Designing a minibinder against Mesoplasma phosphopantetheine adenylyltransferase

The target is phosphopantetheine adenylyltransferase from Mesoplasma: MKKIMFPGSFDPFHKGHASLVKKALKIFDEVDIVVSRNPDKNYKHTVERRKQMIENYYRNEKRVKVLINENLLTINFAKQNNFNYILRGFRNKQDFEYEVELAKYNNAIDPNIELIYFFTEQQNQNTSSSLLKEIDEYKEKNHYE

The starting design is a helical binder of 80 residues: DDDDEEFMRFLLKMFRMVMGNSDKEEIIKLLEDYLEKVADNEEQRSRLKKLIRILKNTDDRKVYAFFFAEVLEQAMEDLI

Folding the sequences together gives this model.
């Protein structure tokens, strides 16, 4: 059985997060969504409430579990809970720049814990570039989904 | 927002300096300089003050690298 942890604030859990879970479930047998509690951060909901909301969203999906991280650094939580894989997303070059630096630190801590990155498109408030429009038109003509 | 992106880039710079074994006093000076720049952002100020306090209270690079990684990771949590 191969499992992956997906850490985050999830305040709230949204469709972008759900998209990443869906992608991970194509490869992994289980996704453990790990809701962080950070005392230096103001959250809209308690960690328990955020966990409950995610559990309710996945009430019919047994391959998804929800855990709470009580203020451990993500790599240390992964070590203590025997995760070999950490799910991350990135939307653009800027996100990936930050992710690379944390990846260097995490690899120095435990090189046996692999960071798995999926590209995710955050909805743009404007029209896509002309290339993206051309790709969308091609997909519609050829029944790609 | 522009202030949040600038803060993230500053945190990234500081993290790179910590990982690159830069002089602790240089890092403290840069943090203190930025702290004056962000007088109206209490969340950013709180994070900067925490890092400055940690640097002033330990010479153990593994300890303060941990806290810089923590602050950067927390700032990144809401990017997705």
């Amino acid at each position: 059985m191969k499992k992956i942890m997906f850490p985050g604030s999830f305040d709230p859990f949204h469709k972008g997060h759900a998209s990443l879970v869906k992608k991970a479930l194509k490869i992994f047998d289980e996704v453990d969504i790990v809701v962080s509690r950070n005392p230096d951060k103001n959250y809209k909901h308690t960690v328990e409430r955020r966990k409950q909301m995610i559990e309710n969203y996945y009430r019919n999906e047994k391959r998804v579990k929800v855990l709470i991280n009580e203020n451990l650094l993500t790599i240390n939580f992964a070590k203590q809970n025997n995760f070999n894989y950490i799910l991350r997303g990135f939307r653009n070059k800027q996100d990936f720049e930050y992710e690379v630096e944390l990846a260097k630190y995490n690899n120095a801590i435990d090189p046996n814990i692999e960071l798995i990155y999926f590209f995710t498109e955050q909805q743009n408030q404007n029209t896509s570039s002309s290339l993206l429009k051309e790709i969308d038109e091609y997909k519609e003509k050829n029944h790609y989904e | 927002d522009d202030d949040d992106e600038e803060f993230m880039r500053f945190l990234l710079k500081m993290f790179r300096m910590v990982m690159g074994n830069s002089d602790k006093e240089e890092i403290i000076k840069l943090l203190e300089d930025y702290l004056e720049k962000v007088a109206d952002n209490e969340e950013q100020r709180s994070r900067l003050k925490k890092l400055i306090r940690i640097l002033k209270n330990t010479d153990d690079r593994k300890v303060y690298a941990f806290f810089f990684a923590e602050v950067l990771e927390q700032a990144m949590e809401d990017l997705i």

The binder's first helix lies against the target helix carrying E97, Y98, E101 and Y105. Its fourth helix runs past target L73, T74 and L102, then reaches S9, S36, K41 and R91 near the end of the binder chain. Its third helix adds a salt bridge from K50 to target D40.

Nothing here rests on binding measurements; every structure and outcome is a prediction. All mutations are in the binder, and each candidate is compared with the baseline, the best design up to that point.

1. M8W replaces a first-helix methionine that packs against target Y98. Predicted affinity falls, and the starting design remains the baseline. The mutant has no reliable modelled pose, so it is only a guess that tryptophan is too bulky here.

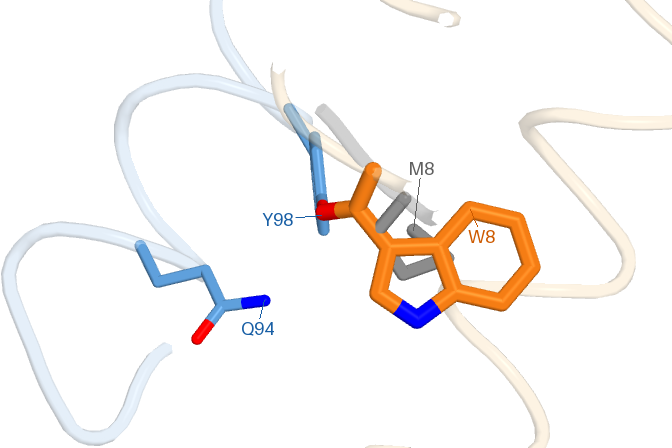
M8W near target Q94 and Y98, with the old side chain in gray, the new one in orange and target residues in blue. In every panel, a dashed line is a polar contact in that particular model; the discussion ignores those that don't recur across predictions.

2. F66E removes a fourth-helix phenylalanine resting on target L73. The mutation is predicted to be beneficial and enters the baseline. The glutamate hydrogen-bonds to target N76, though shedding a large ring at this partly polar spot may matter more than the new bond.

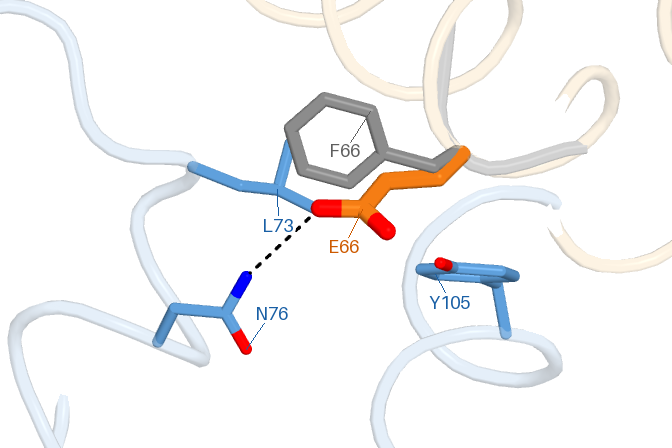
F66E with target L73, N76 and Y105.

3. E77F exchanges a fourth-helix glutamate that hydrogen-bonds to target S9 and S36 and forms a salt bridge with target K41. Predicted affinity rises sharply, and this becomes the baseline. The ring settles against target P7, G8, S36 and R88, while binder Q74 picks up a hydrogen bond to target S36. Filling this pocket with a nonpolar ring probably pays better than pulling a charged group out of water to make polar contacts.

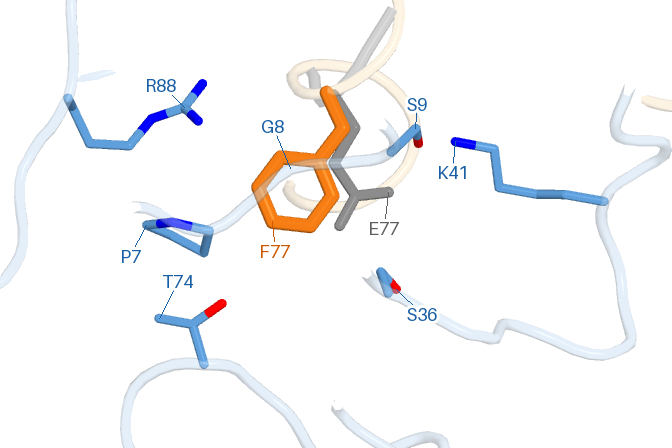
E77F among target P7, G8, S9, S36, K41, T74 and R88.

4. F15I, M19F, E73D and F77Y come together. In the first helix, F15 touches target E101, L102 and Y105, and M19 touches Y105. In the fourth, E73 hydrogen-bonds to target T74 and F77 fills its pocket. The candidate is predicted to bind much more weakly and is dropped. The pose shifts, I15 and D73 both lose target L102, and Y77 leaves target G8 and S36 while hydrogen-bonding to N106. No one mutation can be singled out.

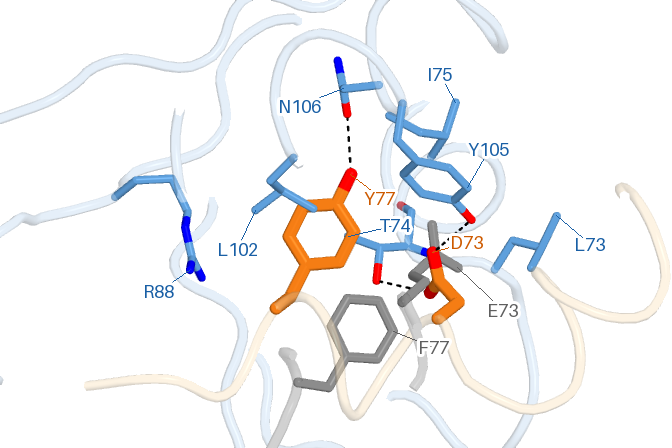
F77Y and E73D, with the old binder laid onto the new pose, near target L73, T74, I75, R88, L102, Y105 and N106.

5. E70L replaces a fourth-helix glutamate hydrogen-bonded to target N38. It is predicted to be neutral, so the baseline stands. The leucine lies against target L73, and that nonpolar contact may roughly repay the lost bond.

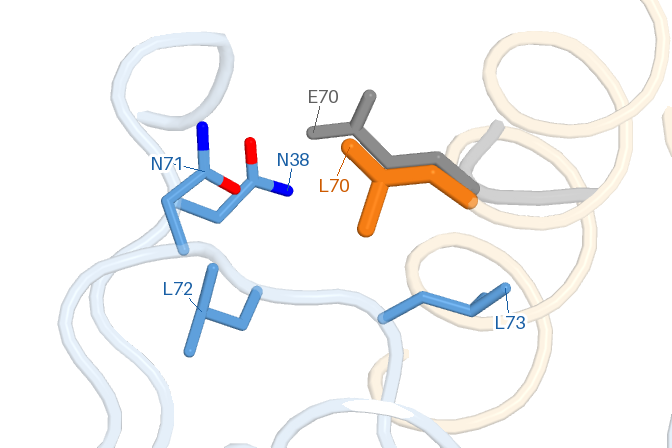
E70L with target N38, N71, L72 and L73.

6. E5R, R16Q, E73Y and M76Q alter the first and fourth helices. E5 hydrogen-bonds to target Q94, R16 pairs with target E97 and E101, E73 bonds to target T74, and M76 lies against target Y98, E99 and L102. The set is computed to be strongly unfavorable and is discarded. R5 finds no stable partner, Q16 loses the salt bridges, Y73 trades the T74 bonds for one to target N106, and Q76 leaves target L102 and bonds to D95. Any of these losses could contribute.

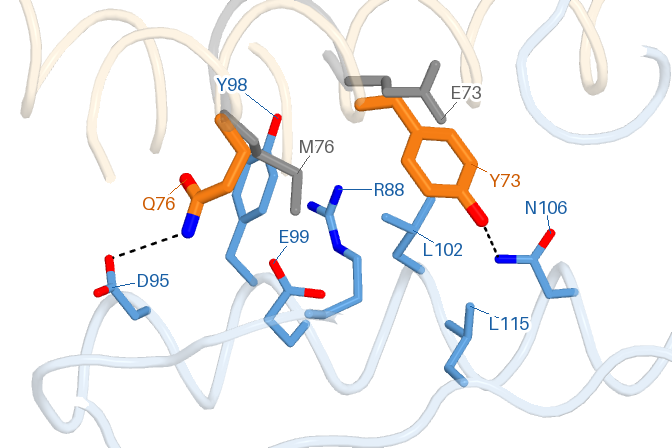
E73Y and M76Q with target R88, D95, Y98, E99, L102, N106 and L115.

7. R47I removes a third-helix positive charge close to target K41, which is also positive. Predicted affinity is essentially unchanged, as is the baseline. The isoleucine makes no lasting contact, suggesting that the repulsion costs little, perhaps because water screens it.

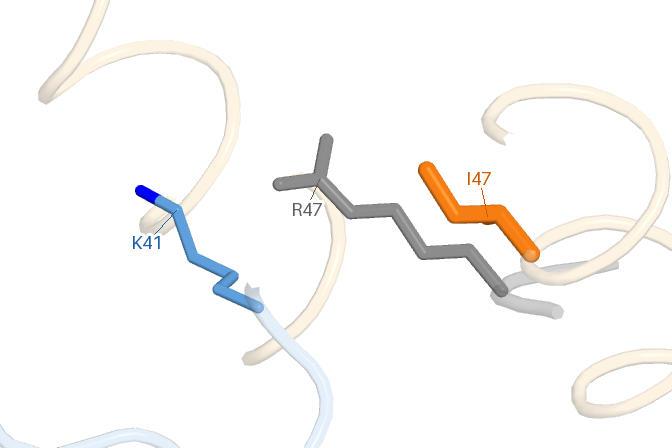
R47I beside target K41.

8. M76I, on its own, changes the methionine lying against target Y98, E99 and L102. This is predicted to be deleterious and is not kept. Isoleucine holds Y98 and L102 but loses E99. A shorter, branched side chain probably follows this surface less well than flexible methionine.

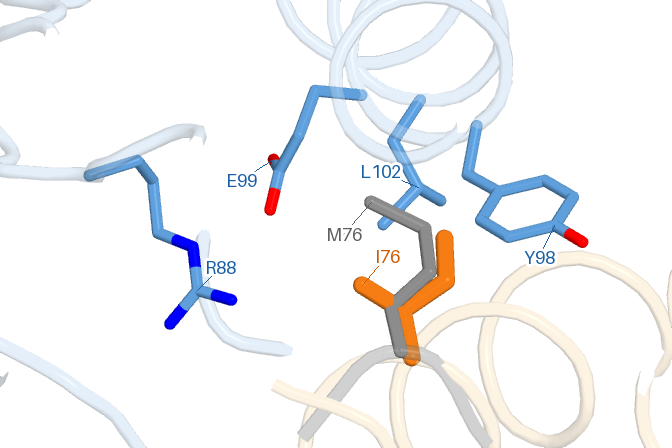
M76I with target R88, Y98, E99 and L102.

9. E5W, A65W, M76I and F77E change the glutamate bonded to target Q94, an alanine grazing target Y105, the methionine beside target L102 and the pocket phenylalanine. Predicted affinity falls steeply, and the baseline stays. No dependable pose emerges, so contacts cannot explain the result, but the set does reverse the favorable E77F and repeat the unfavorable M76I.

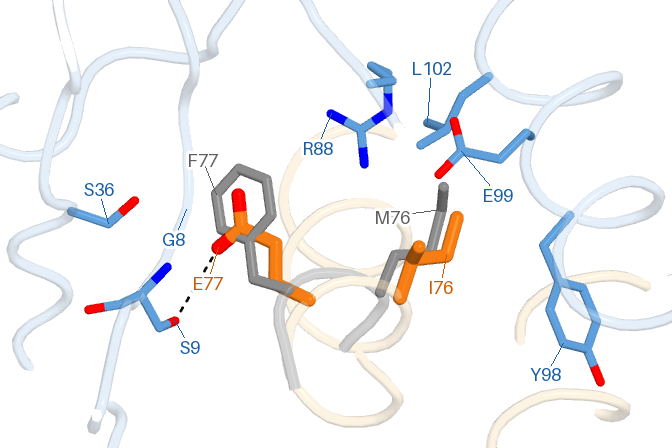
F77E and M76I with target G8, S9, S36, R88, Y98, E99 and L102.

10. F15L, E43D, E66D and F77N shorten four side chains. F15 spans target E101, L102 and Y105, and F77 sits in the pocket. E43 only brushes the target's D40 to N42 loop, and E66 now barely reaches target N76. The combination is predicted to be highly deleterious and is set aside. L15 keeps only Y105, and N77 swaps the pocket packing for a hydrogen bond to target R88. D43 touches target K41 and D66 bonds to target Y105, which seems poor compensation for the two lost rings.

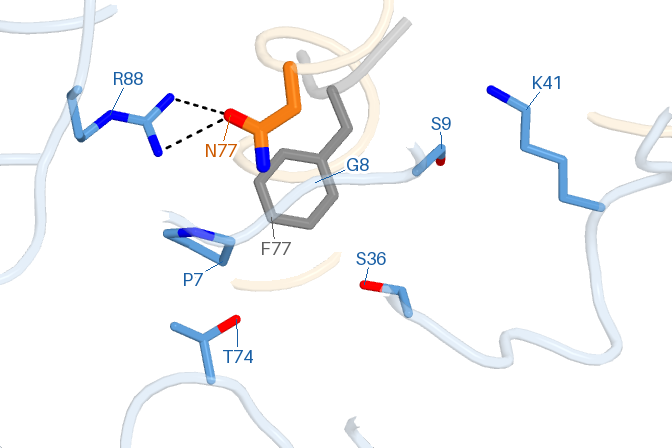
F77N among target P7, G8, S9, S36, K41, T74 and R88.

11. R9H, L12H, R47Q and E70L span three helices. R9 skims target Q94, E97 and Y98, while L12 packs on target E97, Y98 and E101. R47 is near target K41, and E70 bonds to target N38. The candidate is predicted to bind more tightly, and all four mutations join the baseline. H9 hydrogen-bonds to Y98 and H12 to E101, both also packing on that helix, although binder R16 loses its salt bridges. Q47 hardly touches K41, and L70 meets target L73. Since E70L and R47I were each neutral, the histidines are plausible contributors, but neither is tested alone.

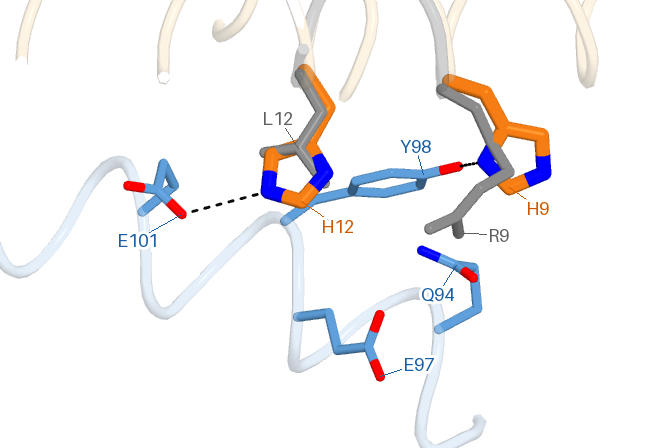
L12H and R9H with target Q94, E97, Y98 and E101.

12. A69G, F77Y, L79E and I80V affect the fourth helix and the tail. A69 touches target L73 and Y105, F77 occupies the pocket, L79 rests on target Y98, and I80 lies along target G89, F90 and R91. Predicted affinity falls a long way, so none is retained. G69 almost loses contact, Y77 bonds to target T74, E79 trades Y98 for a salt bridge to R91, and V80 keeps only G89. Reduced packing and glycine's weak helix preference may both contribute.

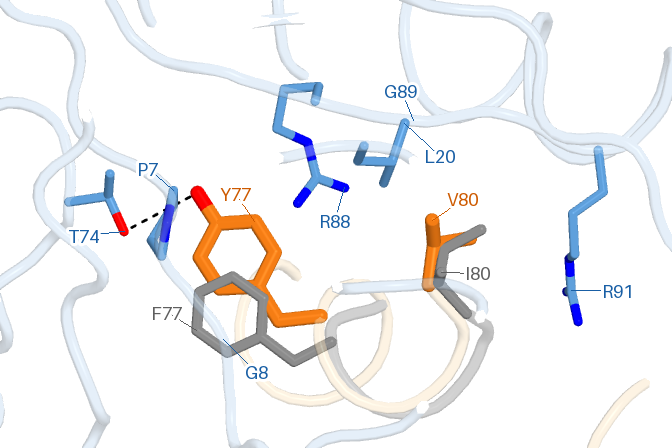
F77Y and I80V with target P7, G8, L20, T74, R88, G89 and R91.

13. M8A trims the methionine beside target Y98. The computed effect is neutral, and the baseline keeps M8. Alanine still touches Y98. Taken with M8W, this suggests a position that needs little side chain and has limited room for a large one.

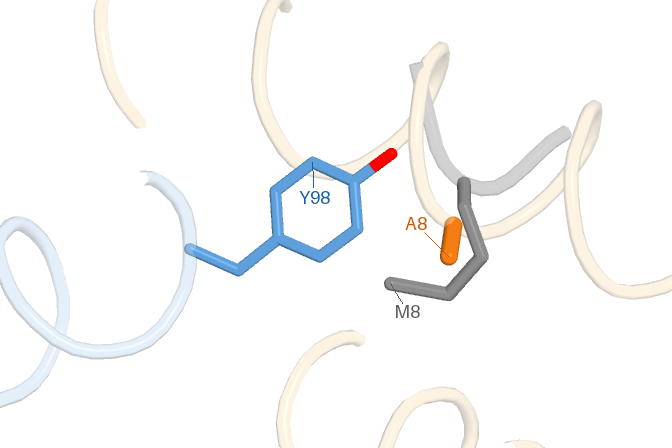
M8A beside target Y98.

14. H9D, L70V, L72V and Q74A are combined. H9 contacts target Q94 and Y98, L70 touches target L73, L72 touches target L102, and Q74 hydrogen-bonds to target S36 and, through its backbone, K41. The result is computed to be very unfavorable and is not adopted. D9 bonds to Q94 and Y98 and V70 retains L73, but V72 loses steady contact and A74 only packs on target N38. Those losses are possible causes, as is placing two valines, which are poor helix formers, in the fourth helix.

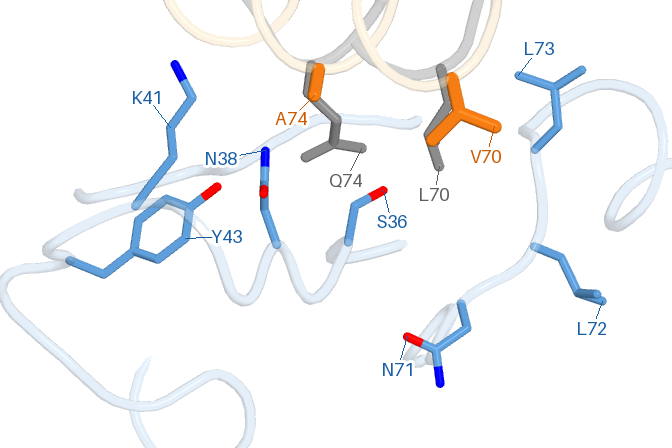
Q74A and L70V with target S36, N38, K41, Y43, N71, L72 and L73.

15. L79W enlarges a leucine that rests on target Y98 and bonds to target R91 through its backbone. This candidate is predicted to bind more weakly, leaving the baseline in place. Tryptophan keeps both contacts and adds a hydrogen bond to target D95, so the contacts do not account for the decline.

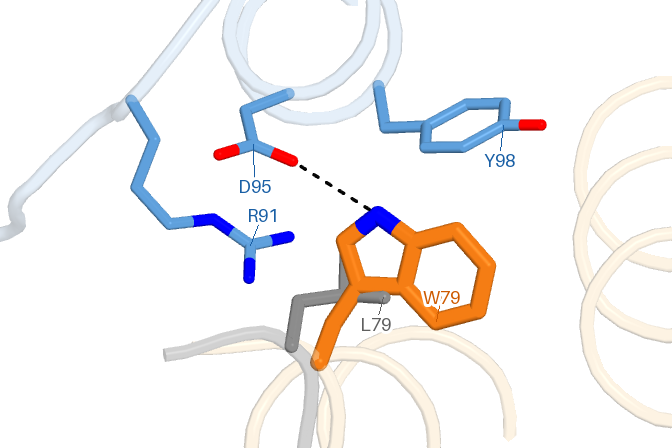
L79W with target R91, D95 and Y98.

16. H12I, K50H, M76E and I80V change the histidine bonded to target E101, the lysine paired with target D40, the methionine against target Y98, E99 and L102, and the isoleucine along target G89 to R91. Predicted affinity drops heavily, and the set is rejected. I12 loses the hydrogen bond, H50 loses the salt bridge, and V80 scarcely reaches the target. E76 pairs with target R88 but leaves L102 and sits near the negative E99. Binder R16 regains its salt bridges, apparently without offsetting these changes.

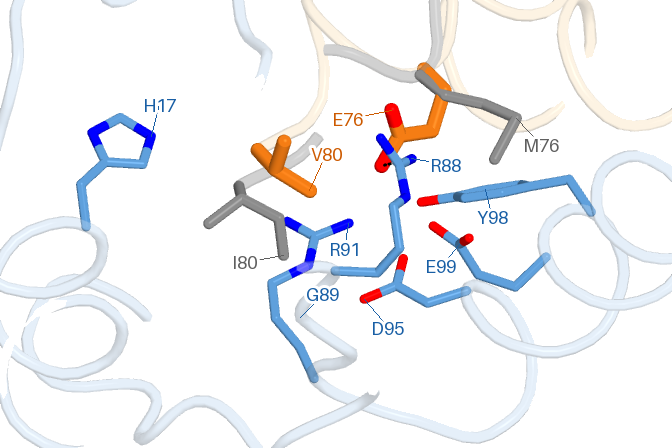
I80V and M76E with target H17, R88, G89, R91, D95, Y98 and E99.

17. Q47F replaces a glutamine that just grazes target K41. It is predicted to be neutral, and Q47 stays. The ring packs against target D40 and K41, but covering exposed, charged loop residues probably earns little.

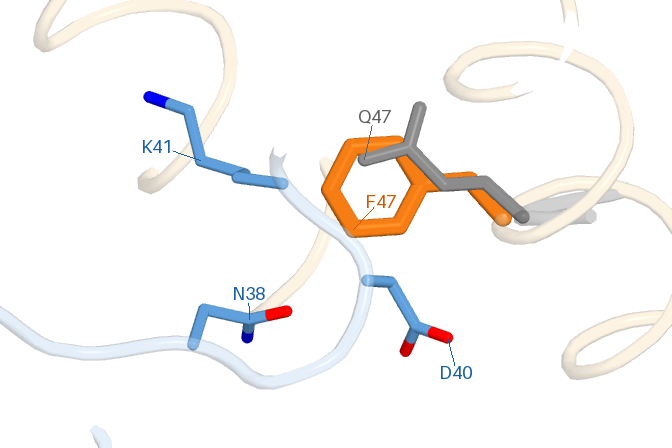
Q47F with target N38, D40 and K41.

18. E73D shortens the glutamate that packs on target L73, T74 and L102 and hydrogen-bonds to both the side chain and backbone of T74. Predicted affinity falls, so the baseline retains E73. Aspartate preserves the charge and hydrogen bonds but no longer packs on T74 or L102. The extra methylene of glutamate therefore seems to provide useful packing, and it also suits a helix better.

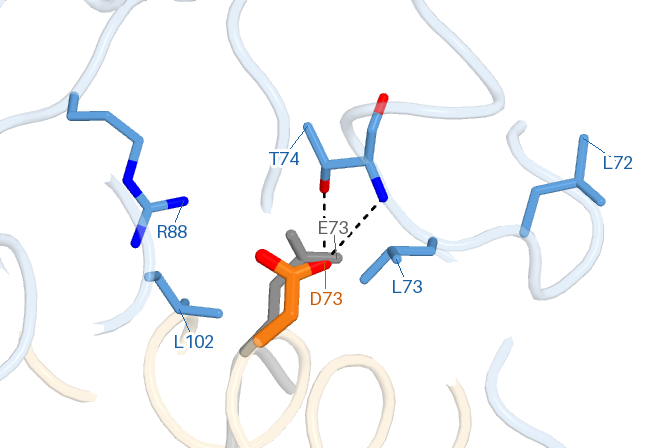
E73D with target L72, L73, T74, R88 and L102.

19. E66A removes a glutamate now only loosely in touch with target L73, N76 and Y105. Predicted affinity holds steady, and the baseline is unchanged. Alanine makes similarly faint contact, which suggests that F66E helped mainly by removing phenylalanine.

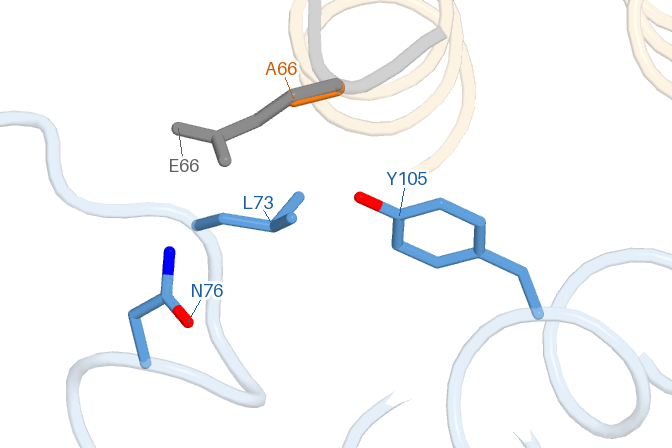
E66A with target L73, N76 and Y105.

The best design overall is candidate 11, carrying R9H, L12H, R47Q, F66E, E70L and E77F. It has a confidently modelled interface and is predicted to bind far more tightly than the start.

Its sequence is: DDDDEEFMHFLHKMFRMVMGNSDKEEIIKLLEDYLEKVADNEEQRSQLKKLIRILKNTDDRKVYAEFFALVLEQAMFDLI

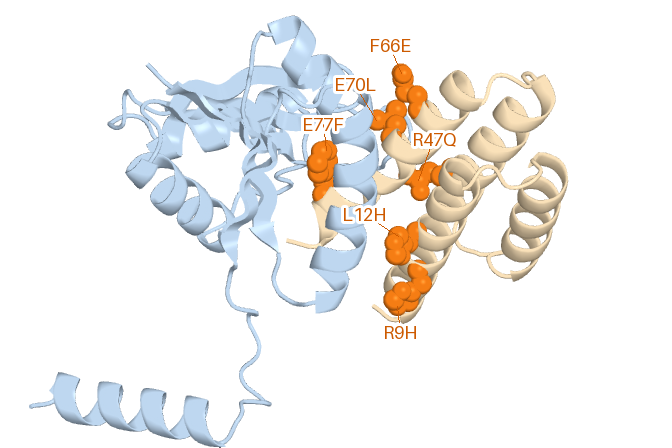
The final complex, with the target in pale blue, the binder in pale orange and the side chains that differ from the start as orange spheres.

The predictions favor a binder anchored by its fourth helix. The clearest preference is phenylalanine at binder position 77, in the pocket formed by target P7, G8, S36 and R88. Every candidate with a more polar residue in its place fares much worse, though each carries other mutations too. Binder position 73 favors glutamate over aspartate, combining bonds to target T74 with packing on L102. Position 76 favors methionine over isoleucine, and position 79 leucine over tryptophan.

Along the target helix from Q94 to Y105, the predictions favor a binder with H9 and H12, which both pack and hydrogen-bond, and with F15 for broader nonpolar contact. Support for these comes only from combined mutations, as it does for keeping binder K50, A69, L72, Q74 and I80.

Binder positions 8, 47, 66 and 70 tolerate quite different side chains, although tryptophan at 8 and phenylalanine at 66 are disfavored. Above all, the predictions advise against shortening well-packed side chains in the fourth helix or trading their packing for a new hydrogen bond or salt bridge.